Client: Which surface does this nanobody cover on its target, phage protein Gp37/Gp68 from Dyadobacter koreensis?

Target: MIVCEPLLERIDLSPYLGDWVESVTVGGESGDEARLCNYNWVLDIRRQCIEADVPFRFKQTGANFVKDGRQYQIKRAIQHAQARKASINTEKRGID

Starting nanobody: EVQLVESGGGLVQAGGSLRLSCVASGISVSTGNLAWYRQPPGNERDWVATILRSQIVYADSVKGRFTVSRDNAKNTLYLQMNSLEPEDTATYYCWDNRNNIWGQGTLVTVSS

Consultant: It covers several loops, the adjoining strands and part of a helix, using its CDRs and some framework residues. Every structure and binding outcome here is computed rather than measured. Numbering is sequential along each chain, and each design is made from and compared with the best so far, called the reference.

Client: Does L52V strengthen or weaken the complex with the target?

Consultant: Neither, by prediction, so the reference stays. In CDR2, valine rests against target R35 as leucine does. Binder R53 gains a salt bridge to target E29 but also settles against the positive R35, so attraction and repulsion may cancel.

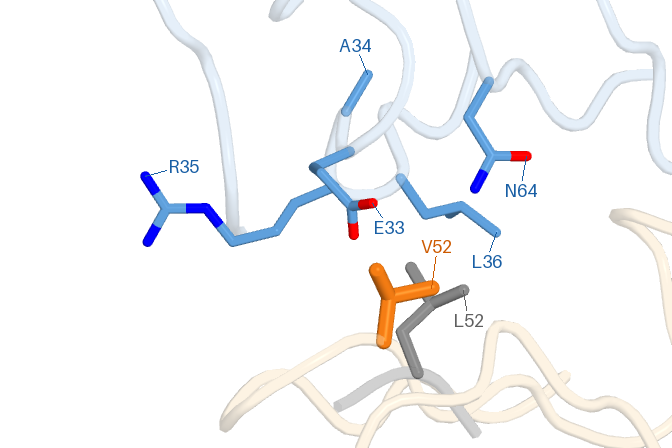
L52V beside target R35 and L36, with the old side chain gray, the new one orange and target residues blue. These views use one predicted model apiece and draw its polar contacts as dashes; some don't hold up in repeat predictions, and the text doesn't count them.

Client: How would you describe the impact of V57Y on binding?

Consultant: Strongly negative, the prediction says. V57 in CDR2 lies against target L36 and W41, and with tyrosine no reliable binding arrangement emerges. The ring is probably too large for that hydrophobic spot.

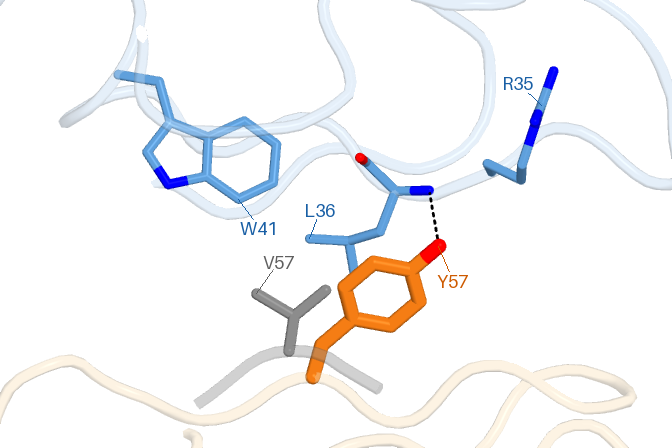
V57Y near target R35, L36 and W41.

Client: Does G32S reduce the binder's affinity for the target?

Consultant: Yes, predicted affinity falls sharply, and the binder's placement becomes uncertain. G32 in CDR1 has no consistent target contact, so contacts don't explain the loss.

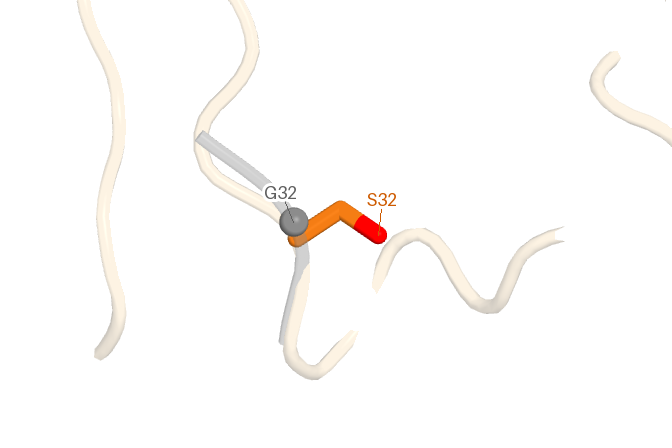
G32S, with no target residue close enough to draw.

Client: Does L52G strengthen or weaken the complex?

Consultant: It greatly weakens the modelled complex, leaving no dependable pose. Glycine removes the side chain that meets target R35 and may also make CDR2 too flexible.

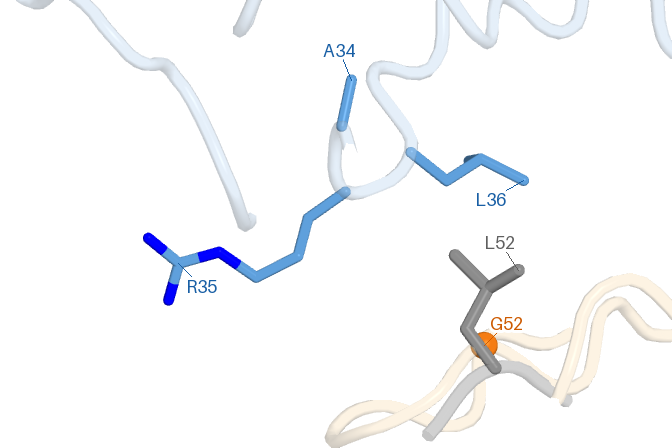
L52G laid onto the reference pose, near target A34, R35 and L36.

Client: What impact does A35N have on binding?

Consultant: A very negative one is expected. Binder A35 in CDR1 only grazes target Q71, and the variant has no convincing placement. A larger, polar side chain may not fit there.

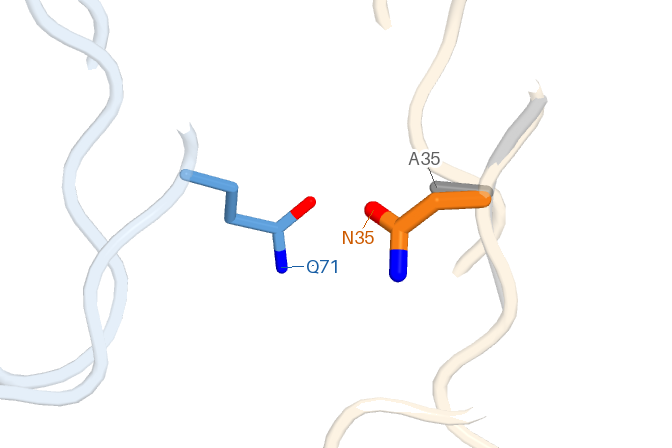
A35N laid onto the reference pose, near target Q71.

Client: Does Q55Y reduce affinity?

Consultant: Yes, computed affinity drops steeply. Q55 in CDR2 hydrogen-bonds to the backbone of target L8 and L36 while lying against R35 and L36. Tyrosine gives no clear docking, probably because its rigid ring cannot reproduce the amide's bonds.

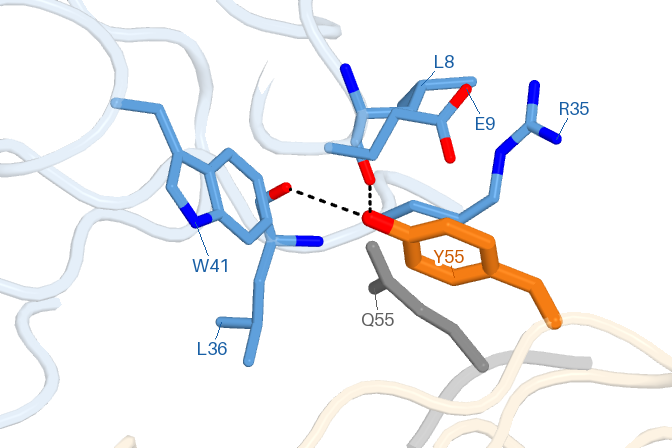
Q55Y near target L8, R35 and L36.

Client: Does Q55E make the complex stronger or weaker?

Consultant: Much weaker in the prediction, with no trustworthy pose. Glutamate has nearly glutamine's shape, but it is charged and cannot donate a hydrogen bond. That suggests the target backbone needs a donor here.

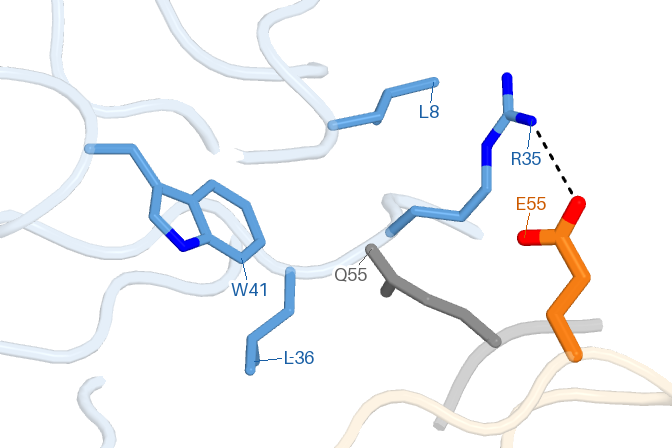
Q55E near target L8, R35 and L36.

Client: How do L52R and N97H together affect binding?

Consultant: Very negatively, as modelled, with no settled arrangement. L52 touches target R35, while N97 in CDR3 brushes target N64, Q71 and Q73. Arginine could repel R35, but neither substitution is tested alone.

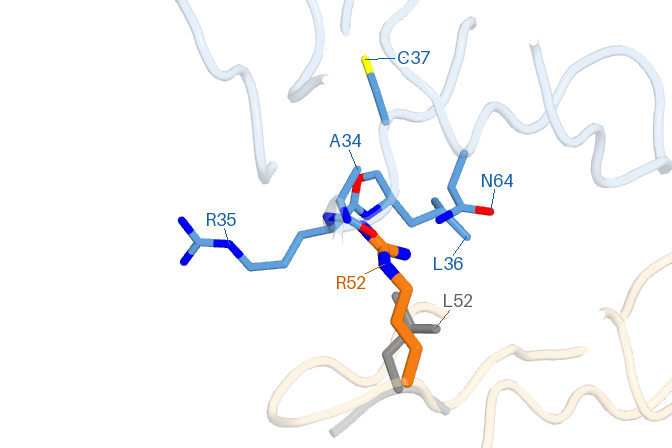
L52R laid onto the reference pose, near target R35, L36 and N64.

Client: Does T50N with W95L lower affinity?

Consultant: Yes, predicted affinity is far lower and the pose is unresolved. T50 in CDR2 touches target L36 and hydrogen-bonds to target Q71, which W95 in CDR3 also leans on. The pair may disrupt the fit around Q71, though I can't divide the blame.

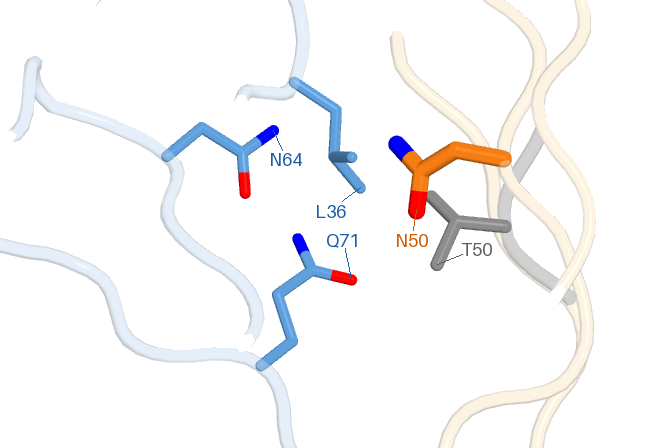
T50N near target L36, N64 and Q71.

Client: Does L52I with V57A strengthen or weaken the complex?

Consultant: It strengthens the predicted complex, and this design becomes the reference. I52 still meets target R35, while A57 keeps target W41 but releases L36, which framework W47 now touches. Binder R53 gains a salt bridge to target E29 and a hydrogen bond to the E33 backbone, while binder N33 loses its bond to target Q71. CDR2 may be seated better, but neither substitution can take the credit alone.

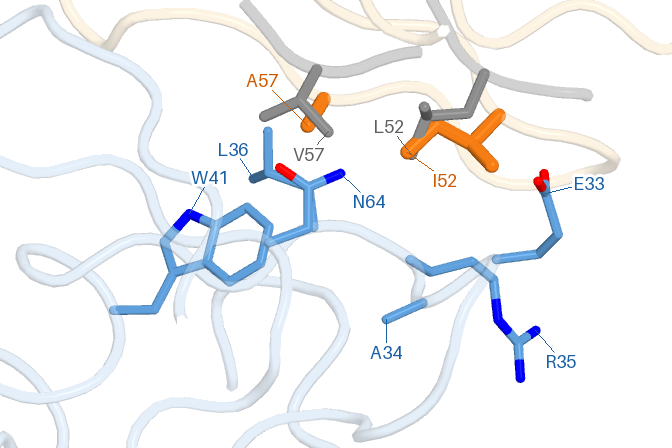
L52I and V57A near target R35, L36 and W41.

Client: How would you describe the impact of R53F with R98P?

Consultant: Heavily negative for predicted binding, with no credible docking. Phenylalanine gives up R53's bonds to target E29 and E33, and proline removes the salt bridge from R98 in CDR3 to E33. Losing both positive charges facing this acidic loop is a plausible cause, although proline could also distort CDR3.

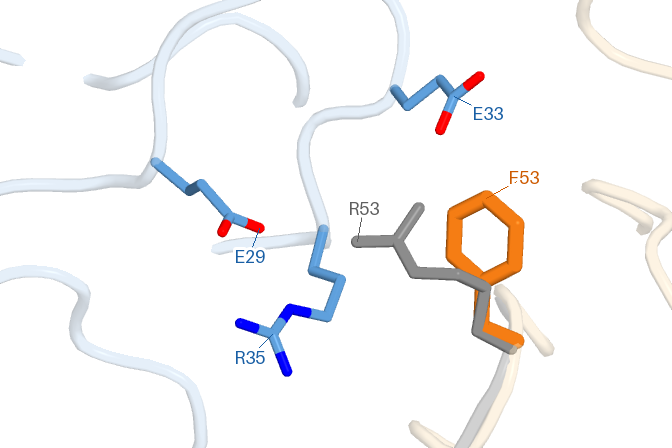
R53F near target E29, E33 and R35.

Client: Does I52Q reduce affinity?

Consultant: No, computed affinity seems steady, and the reference keeps I52. Glutamine still lies against target R35 and adds hydrogen bonds to the E33 and A34 backbone. Binder S54 also bonds to R35, and framework Y37 nestles against target Q71. The cost of taking polar groups out of water may offset those gains.

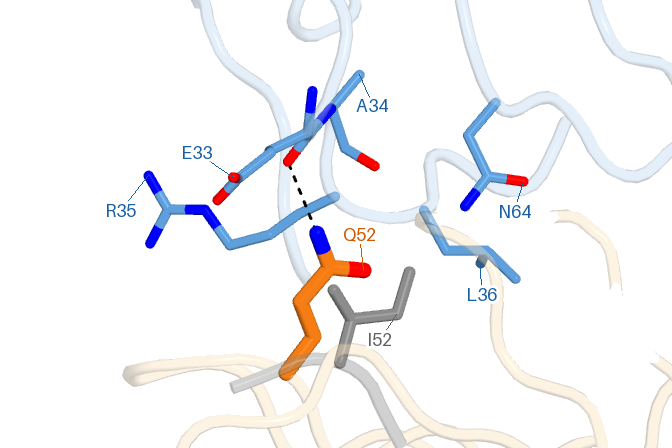
I52Q near target E33, A34 and R35.

Client: On this reference, does Q55Y strengthen or weaken the complex?

Consultant: It again weakens the modelled complex severely, leaving the placement in doubt. Q55 still bonds to the backbone of target L8 and L36 in this reference, so tyrosine presumably meets the same difficulty.

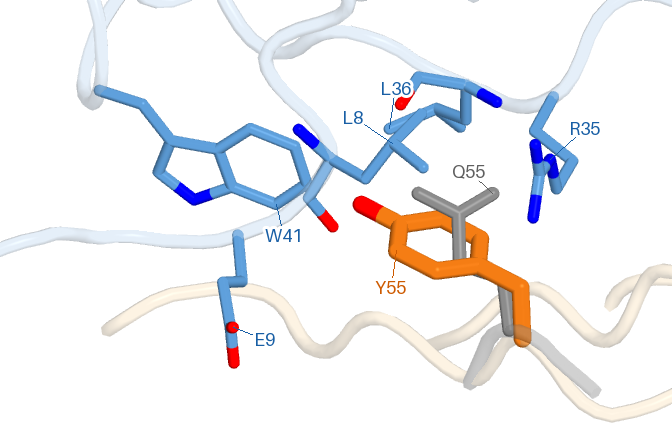
Q55Y laid onto the reference pose, near target L8, R35 and L36.

Client: And what is the impact of G32S on this reference?

Consultant: Positive for predicted binding, so it is carried forward. Like glycine, serine makes no lasting target contact, but binder I52 now also reaches target N64. The effect may be indirect, through loop shape. Since the same substitution badly hurts the starting design, it appears to depend on the surrounding sequence.

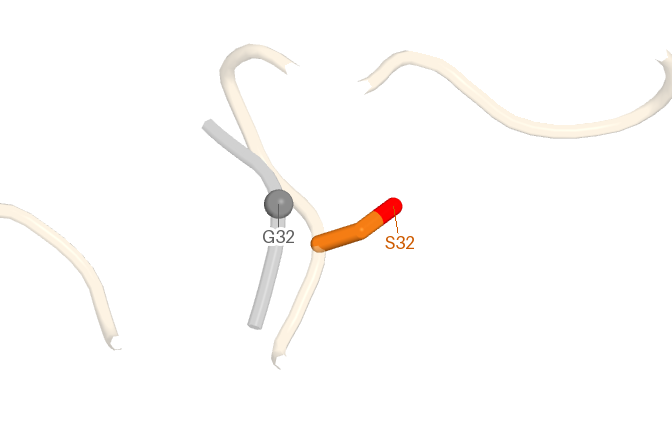
G32S, with no target residue within drawing range.

Client: Does A57V reduce affinity?

Consultant: No, expected affinity is about the same, and A57 stays. Valine touches target L36 as well as W41, with no evident benefit. Either small hydrophobic side chain seems to fit.

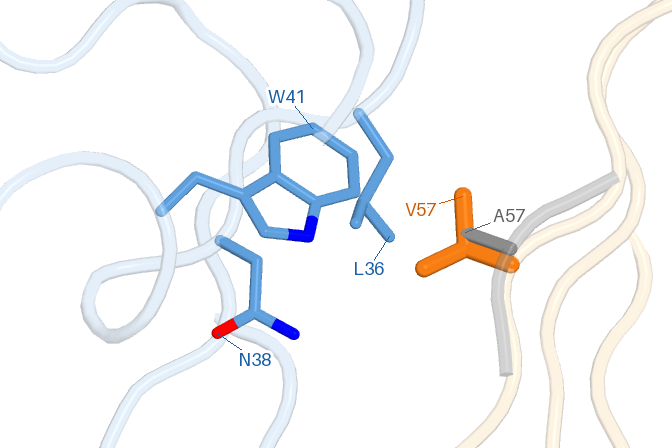
A57V near target L36, N38 and W41.

Client: Does N97Q strengthen or weaken the complex?

Consultant: It strengthens the computed complex and joins the reference. Both amides hydrogen-bond to target N64, so the contacts alone don't explain the gain. Glutamine's extra reach might allow a less strained bond.

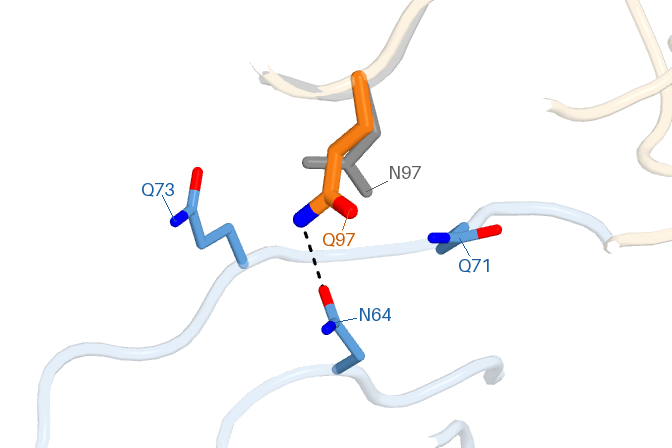
N97Q near target N64, Q71 and Q73.

Client: How does Q55A affect binding?

Consultant: The predicted effect is strongly negative, with no well-defined pose. Alanine fits almost anywhere but cannot reach or bond to the backbone of target L8 and L36. That points to lost hydrogen bonds, beyond any crowding by tyrosine.

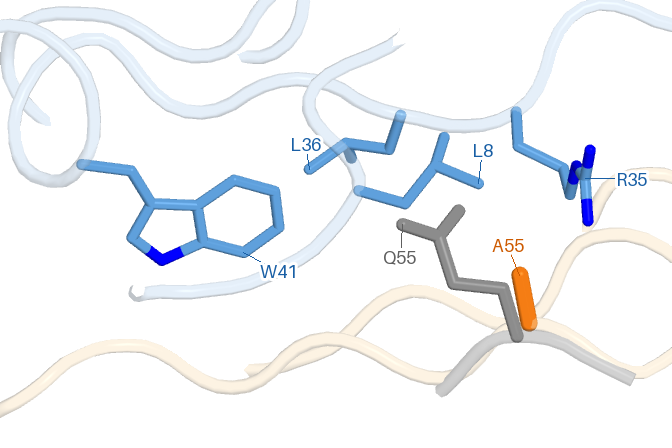
Q55A laid onto the reference pose, near target L8, R35 and L36.

Client: Does Q55E with A57G reduce affinity?

Consultant: Yes, modelled affinity falls a long way, and the binder cannot be placed reliably. Glutamate lacks Q55's hydrogen-bond donor, and glycine removes the methyl group touching target W41. Q55E alone is very damaging in the starting design, so it may suffice here, and A57G's share is unknown.

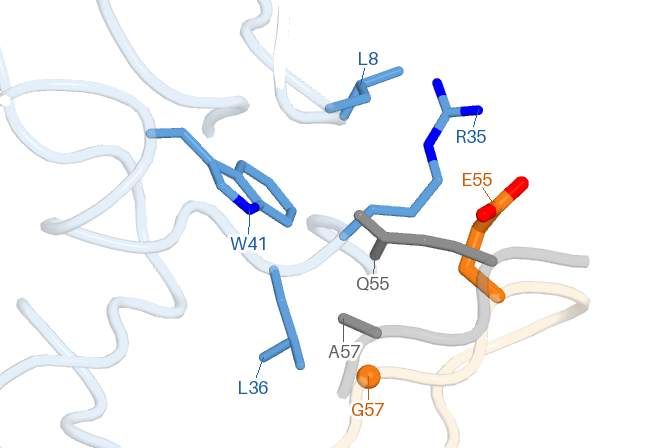
Q55E and A57G near target L8, L36 and W41.

Client: Which design is best overall?

Consultant: The one carrying G32S, L52I, V57A and N97Q. Its predicted binding is far better than the starting design's, though confidence in its interface is only moderate.

Final nanobody: EVQLVESGGGLVQAGGSLRLSCVASGISVSTSNLAWYRQPPGNERDWVATIIRSQIAYADSVKGRFTVSRDNAKNTLYLQMNSLEPEDTATYYCWDQRNNIWGQGTLVTVSS

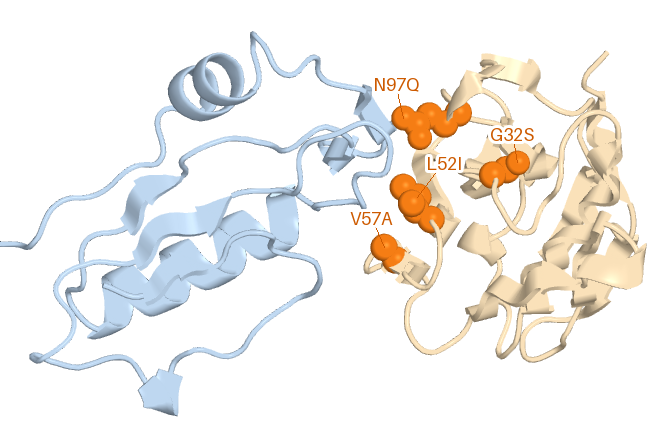
The whole final complex, with the target pale blue, the binder pale orange and side chains that differ from the start as orange spheres.

Client: What does this target want from a binder?

Consultant: The predictions most clearly favor glutamine at binder position 55, bonding to the backbone of target L8 and L36. They favor alanine or valine at 57 against target W41, and a medium-sized, uncharged side chain at 52, such as isoleucine or glutamine, against target R35. Glutamine is preferred to asparagine at 97, facing target N64, while serine at 32 helps only in a suitable background.

The modelled interface also rests on binder Y37, T50 and W95 around target Q71, and binder W47 against target L36, V66 and G69. Salt bridges join binder R53 to target E29 and binder D60 to target R10. None of these binder positions is tested alone.

The predictions argue against replacing Q55, and against tyrosine at 57, glycine at 52 or asparagine at 35. They also disfavor the pairs L52R with N97H, T50N with W95L, and R53F with R98P.